Redesigning an antibody Fv against a molybdopterin synthase sulfur carrier subunit

The surface covered by this antibody Fv was a patch of loops and a short helix, carrying several arginines and aspartates, on the molybdopterin synthase sulfur carrier subunit from Planctomycetota. All structures were computed, as was every verdict on whether a replacement improved, reduced or maintained binding; nothing was measured.

Target sequence: MKVRVLFFASVADAAGTRSLDAELGNRATVADLRRKLEKDRPRLAGRLGKCAAAVNTVVVSPARALADGDEVAFLPPVSGGAE

Starting Fv: VH: EVKLEESGGGLVQPGGSMKLSCAASGFTISNYFMDWVRQSPEKGLEWVAEIQNPKGGFAIHYAESVKGRFTVSRDDSKSSVYLQMNSLRAEDTGIYYCSGHPYGYWGQGTLVTVSA VL: QVVLTQSPGIMSASPGEKVTITCSASSSVDYFYWFQQKPGTSPKLWIYSVDELASGVPARFRGSGSGTSYSLTISRMEAEDAATYYCQQNGDNTLTFGGGTKLEIK

The predicted pose of the binder on its target:
Amino acid sequence: MKVRVLFFASVADAAGTRSLDAELGNRATVADLRRKLEKDRPRLAGRLGKCAAAVNTVVVSPARALADGDEVAFLPPVSGGAE
Amino acid sequence: EVKLEESGGGLVQPGGSMKLSCAASGFTISNYFMDWVRQSPEKGLEWVAEIQNPKGGFAIHYAESVKGRFTVSRDDSKSSVYLQMNSLRAEDTGIYYCSGHPYGYWGQGTLVTVSA
Amino acid sequence: QVVLTQSPGIMSASPGEKVTITCSASSSVDYFYWFQQKPGTSPKLWIYSVDELASGVPARFRGSGSGTSYSLTISRMEAEDAATYYCQQNGDNTLTFGGGTKLEIK
């Protein structure tokens, strides 16, 4: 399957883009996508686990199964004091 | 609360047919691939069939051991999944579960016994 | 199809012992999971995406591995951890489970 990935703030800087398409197996979860992205882009390593994830604008757990054409956003912690 | 309830199991002779049902509540099954998984003392857990969600085009896959004999279907408007089992064999005996990937919720299962 | 081989088939551990259960795959797998099952109950998702604990799973559990070699570790055995553990992989169009490891409390 193919999903659209959106990166925000410092995560976009580490990713080197604000968006990309990712190819996944048909049974991938958000956690599987995160693992693939951190493997494919070493500057993301250790960063996506700190993010909230939203699928089609809804915040979800990392266990959420993905579908073809889903849009996944990684939202870093609020800067300026929040972790 | 999330619930999955399998039904339709029972005793059947070899070569017979049976239809299992799975009713889901407390979550939106249209977001999930739905699977049938069976369990027996001899084989443990064994995947049987998948039916993909609407975004996956309702694609269907079967374990080799059941191809041509079993048919999976879903009705997302009724939050339900079905397994039609034909040409049943003794080795199809087991507890049948339905679940959505990645199997975060399981029902109690329904027992199918294929015996002469 | 990918064959998953769990080791050991049965083991016992005393409270507080470290427990390691292994699962090897006949070929590299894409996605990897662990399930816990207690007698008379349905399986429960325990670890997903190799190393992510499912909701409600105690922090003493850890998943690890890559390629063809995976493990579930309990840092300190508790009586409630006695159960059968199944590994599971999914590929494009097929899924397989391991044969299970029965973990008993001494």

Heavy and light chain residues carry the prefixes H: and L:, target residues have none, and numbering is sequential along each chain. In the starting model, the target loop from G25 to T29 met both chains, while the helix bearing A31, D32, R34 and R35 faced the light chain. Each replacement was made in the working design, the best so far, and judged against it.

H:F33Y was predicted to weaken binding. The CDR-H1 phenylalanine had rested against N26 and R27, whereas the tyrosine could not be placed reliably. The added hydroxyl may have lacked room or a polar partner.

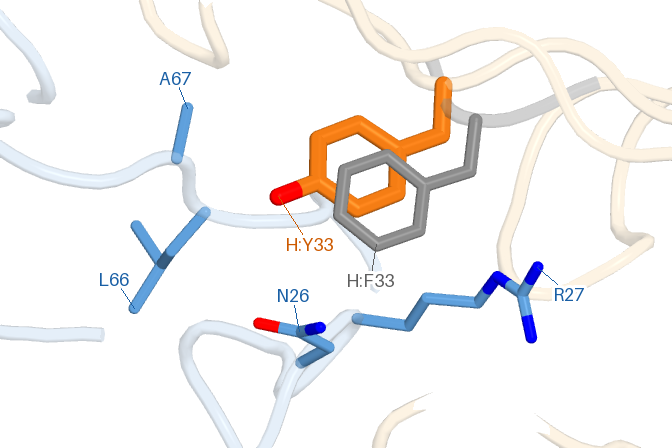
H:F33Y near N26, R27, L66 and A67, with the old side chain gray, the new one orange and target residues blue, as in the other close-ups. Dashes in these pictures mark polar contacts in a single prediction; the text goes by what most predictions agree on, which may be fewer bonds.

L:L95F, in CDR-L3, was expected to hurt. Leucine had lain against R27, and the model gave no dependable position for phenylalanine. A rigid, larger ring perhaps fitted poorly beside the arginine.

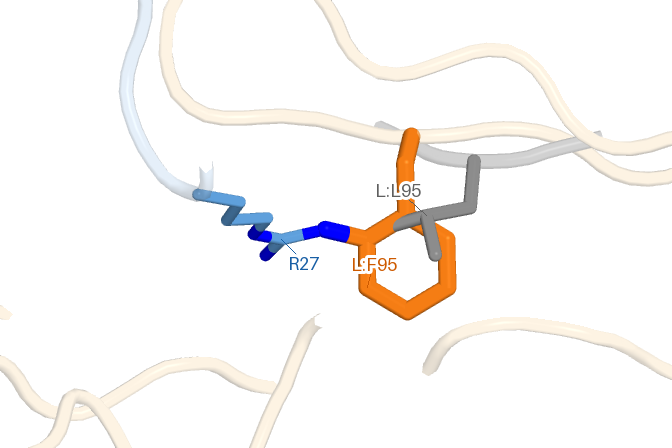
L:L95F beside target R27.

With H:K55T, binding was predicted to be impaired. The lysine had reached from CDR-H2 to form a salt bridge with D70. The threonine's placement was uncertain, but a short, neutral side chain cannot supply that charge pair, which plausibly explained the loss.

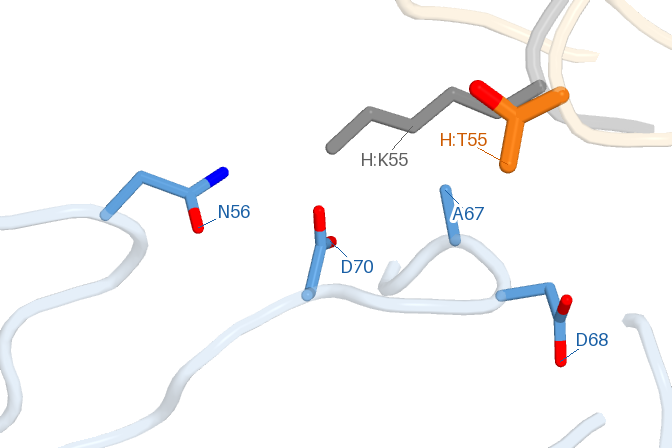
H:K55T laid onto the earlier design's pose, with N56, A67, D68 and D70.

L:S49K was predicted to be very harmful. This CDR-L2 serine had sat against A31, hydrogen bonding to T29 and D32 and, through its backbone, to R35. No trustworthy arrangement emerged for lysine. It was probably too long for this snug polar site, and would have brought positive charge close to R35. The starting Fv remained the working design.

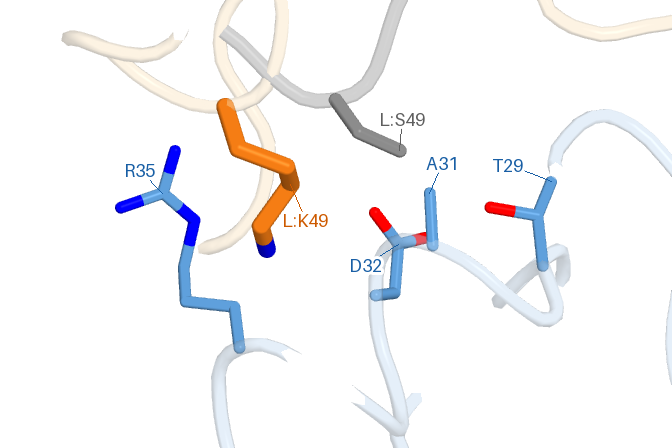
L:S49K among T29, A31, D32 and R35.

L:D30E was predicted to improve binding. The CDR-L1 aspartate had made no lasting contact with the target, while glutamate, one methylene longer, just grazed G25. Extra reach may have contributed, though so faint a contact explained little. The replacement entered the working design.

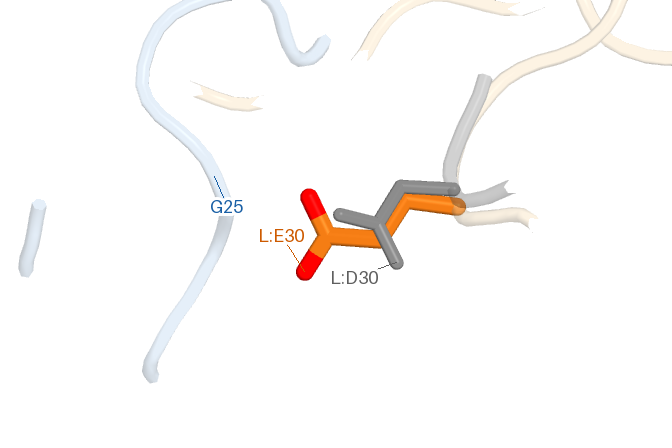
L:D30E near target G25.

L:N90T was predicted to strengthen binding greatly. Both asparagine and threonine leaned against R27 from CDR-L3, but with threonine present, L:Y31 also closed onto that arginine. Meanwhile L:Y48 lost its hydrogen bond to the A63 backbone, and L:S49 lost its bond to T29. The compact, branched threonine may have let the light chain fit better around R27, outweighing those losses. It was carried forward alongside L:D30E.

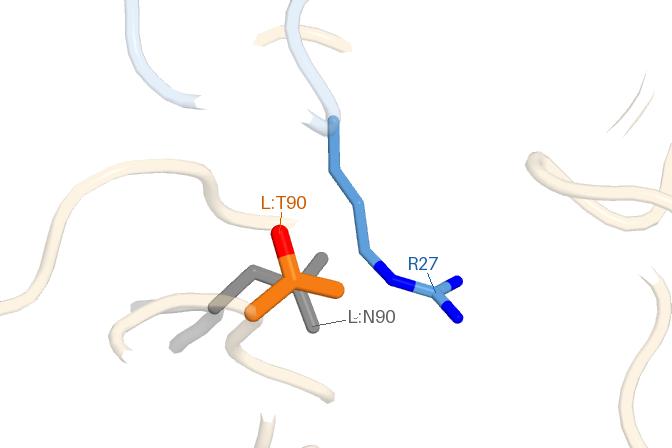
L:N90T beside target R27.

L:D92E was expected to be harmless, with no real gain. Neither acid engaged the target consistently from this CDR-L3 position, so the extra length apparently had nothing to act on. Aspartate was retained.

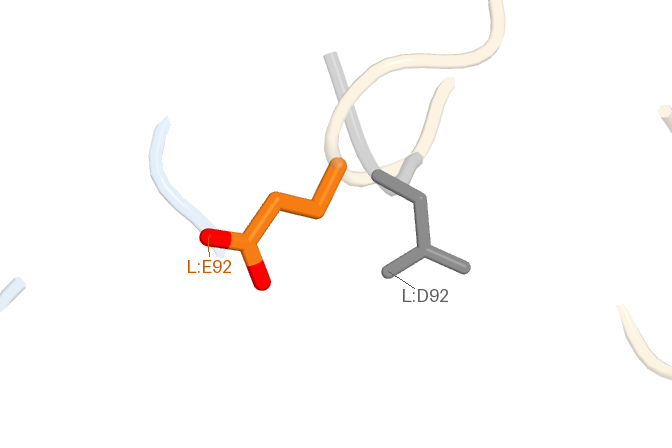
L:D92E, with no target residue close enough to be drawn.

For L:V50A, the prediction was weaker binding. Valine in CDR-L2 had pressed against R35, which alanine only brushed. An arginine's aliphatic stem offers useful nonpolar surface, and trimming the valine probably left it less well covered.

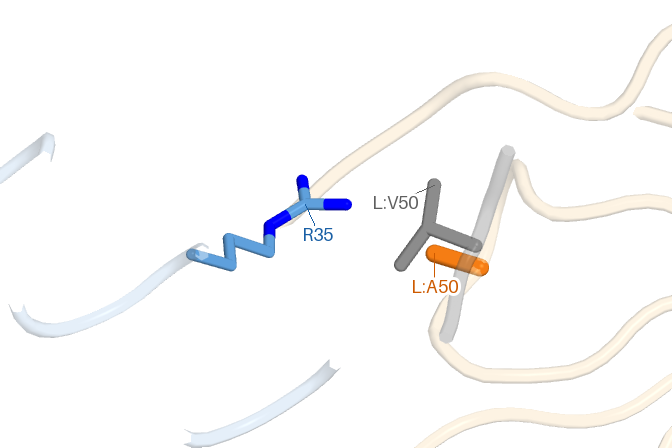
L:V50A next to target R35.

L:Y33I was predicted to impair binding severely. The CDR-L1 tyrosine had made only glancing contact with R27, T29 and D32, and isoleucine kept none of it. L:Y31 also came away from R27, although L:Y48 regained its hydrogen bond to the A63 backbone. The ring may have supported the surrounding site more than its light contacts suggested.

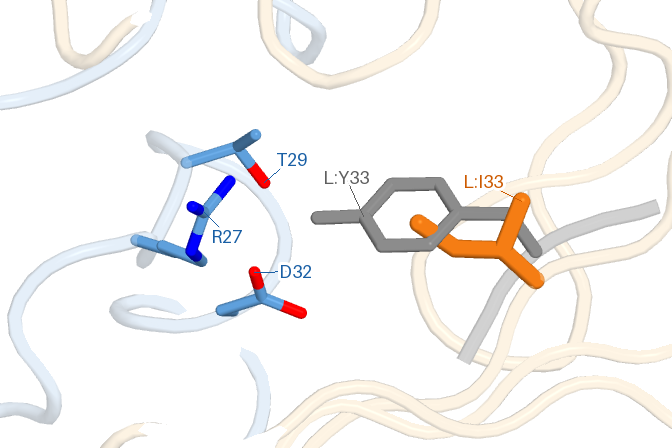
L:Y33I with R27, T29 and D32.

H:H101R was expected to hurt badly. The CDR-H3 histidine had nestled against R27, hydrogen bonding to both its backbone and its side chain. The incoming arginine could not be modelled with confidence. It likely failed to reproduce that close fit, and a positive charge beside R27 would have been unwelcome.

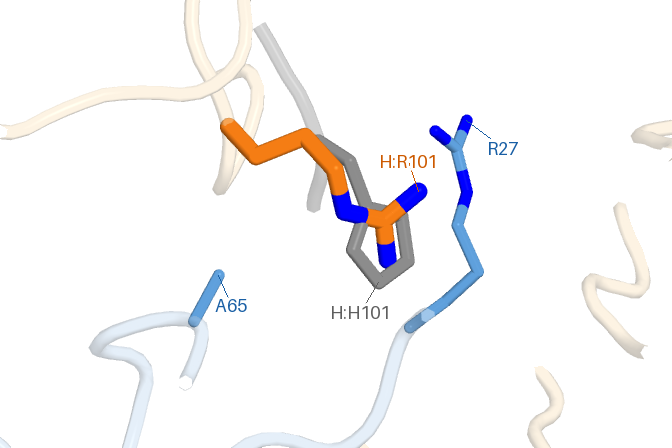
H:H101R with R27 and A65.

Replacing the recently adopted glutamate, in L:E30N, was predicted to be harmful. Asparagine skimmed G25 much as glutamate had, so the contacts did not account for the difference. Since aspartate had also fared worse, charge alone was insufficient, and length may have mattered. Glutamate stayed.

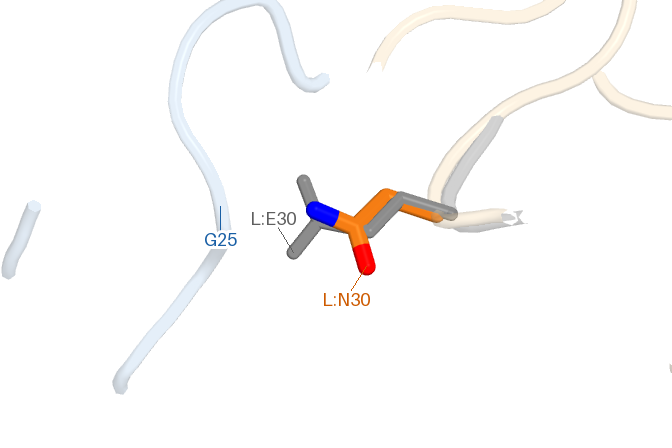
L:E30N near target G25.

L:Y48M was predicted to leave binding about the same. The framework tyrosine had covered A31, P62 and A63, and methionine kept P62 and A63. Elsewhere, H:P102 met A63 and L:Y33 formed hydrogen bonds to T29 and D32, while L:S49 lost its backbone bond to R35. These shifts seemed to cancel, with the small nonpolar patch accepting either side chain. The working design kept tyrosine.

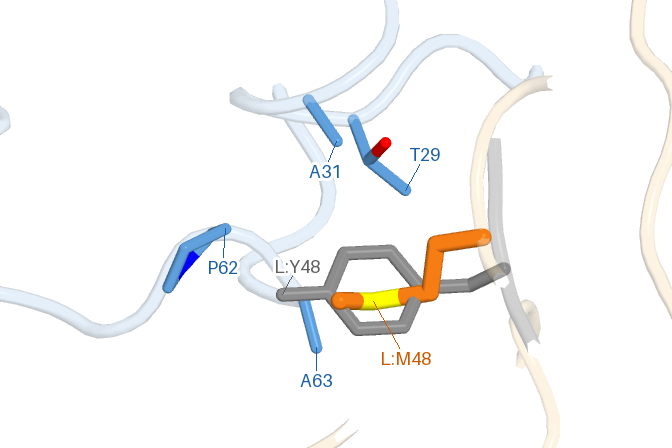
L:Y48M with T29, A31, P62 and A63.

H:P54K was likewise expected to be neutral. Neither proline nor lysine held any persistent contact with the target. This CDR-H2 position appeared to tolerate the added charge and flexibility without benefit, and the replacement was not adopted.

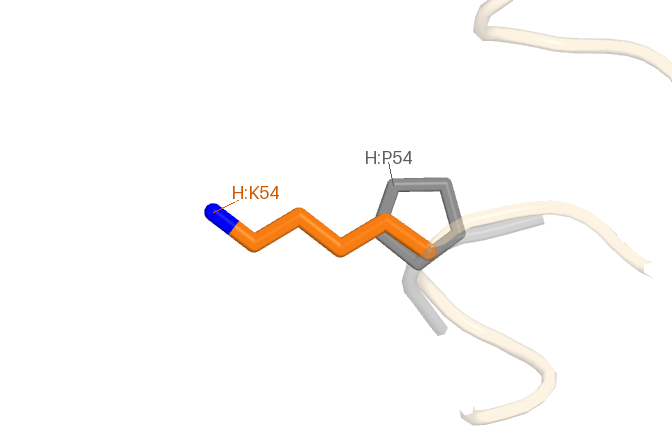
H:P54K, with no target residue within drawing range.

H:H101N was predicted to weaken binding sharply. Asparagine gave up the histidine's hold on R27, instead lying against R64 and hydrogen bonding to the A65 backbone. H:Y32 also met R64, and H:K55 and L:Y33 gained hydrogen bonds to the backbones of G69 and R27, respectively. However, L:Y31 left R27 and L:S49 left A31. The new contacts evidently did not compensate, suggesting, as arginine had, that histidine's particular shape and bonding suited this site.

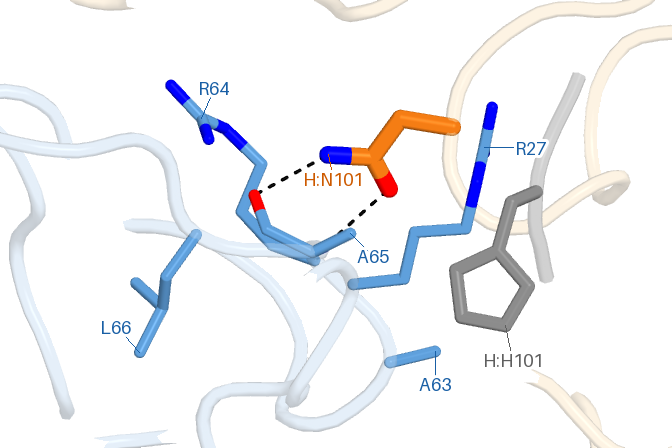
H:H101N with R27, A63, R64, A65 and L66.

L:L95I was predicted to be harmless but no better, and leucine was kept. Isoleucine sat against R27 just as leucine had. Taken with the phenylalanine result, this suggested room for a medium aliphatic side chain with either branching pattern.

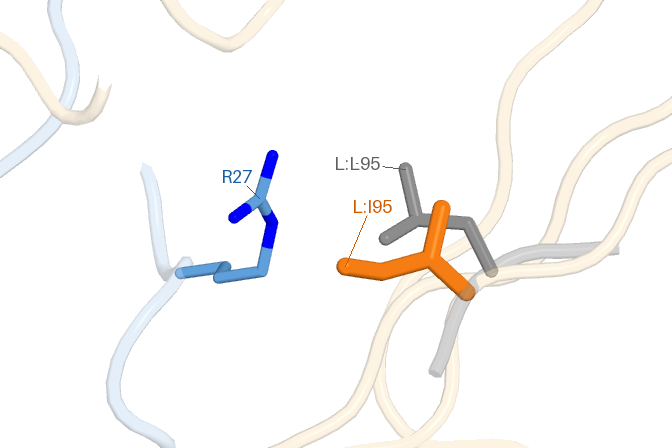
L:L95I beside target R27.

H:E50W was expected to hurt binding substantially. The CDR-H2 glutamate had formed a salt bridge with R27, whereas tryptophan scarcely reached it. Aromatic rings can stack with arginine, but this one did not, and the lost charge pair was the likely cause.

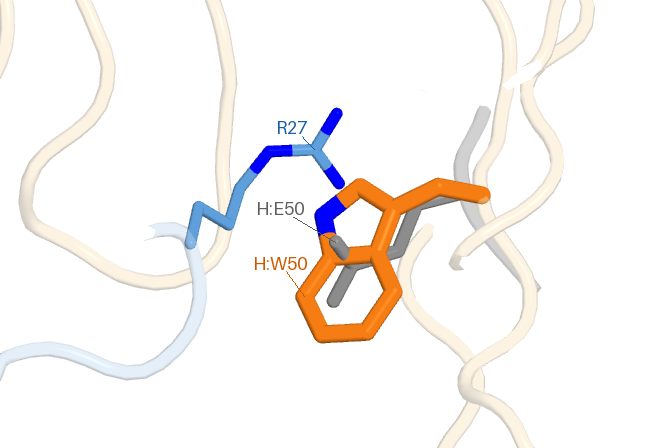
H:E50W near target R27.

The best design overall carried L:D30E and L:N90T. It was predicted to bind far better than the starting Fv, with moderate confidence in the modelled interface.

Final Fv: VH: EVKLEESGGGLVQPGGSMKLSCAASGFTISNYFMDWVRQSPEKGLEWVAEIQNPKGGFAIHYAESVKGRFTVSRDDSKSSVYLQMNSLRAEDTGIYYCSGHPYGYWGQGTLVTVSA VL: QVVLTQSPGIMSASPGEKVTITCSASSSVEYFYWFQQKPGTSPKLWIYSVDELASGVPARFRGSGSGTSYSLTISRMEAEDAATYYCQQTGDNTLTFGGGTKLEIK

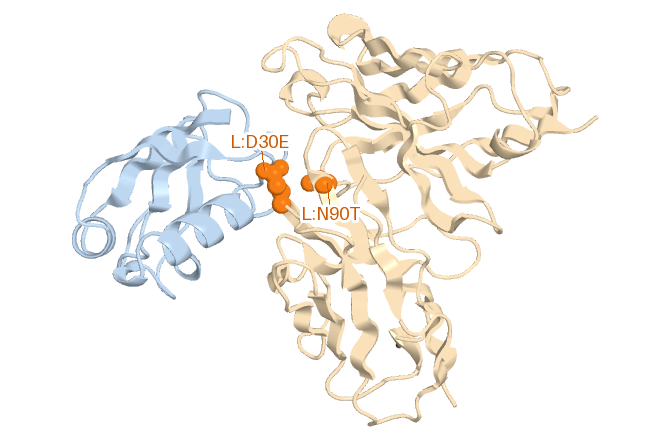
The whole final complex, with the target pale blue, the binder pale orange and the side chains that differ from the start as orange spheres.

Above all, the predictions favored a close, acidic enclosure for R27: glutamate at H:50, histidine at H:101, phenylalanine at H:33, threonine at L:90 and leucine or isoleucine at L:95, with tyrosine at L:33 nearby. H:D35 and L:Y31 also held R27, though neither was varied. Along the helix, they favored a small hydrogen-bonding serine at L:49 and valine at L:50 against R35, beside the untested salt bridges from L:D51 to R35 and L:E52 to R34. Lysine at H:55 suited D70, glutamate was preferred at L:30, and L:48 accepted tyrosine or methionine. The replacements at H:54 and L:92, away from the target, made little difference. The changes to avoid, by these predictions, were removing salt bridges, adding bulk around R27, losing the rings at H:101 and L:33, trimming L:50, and placing long positive side chains beside the target's arginines.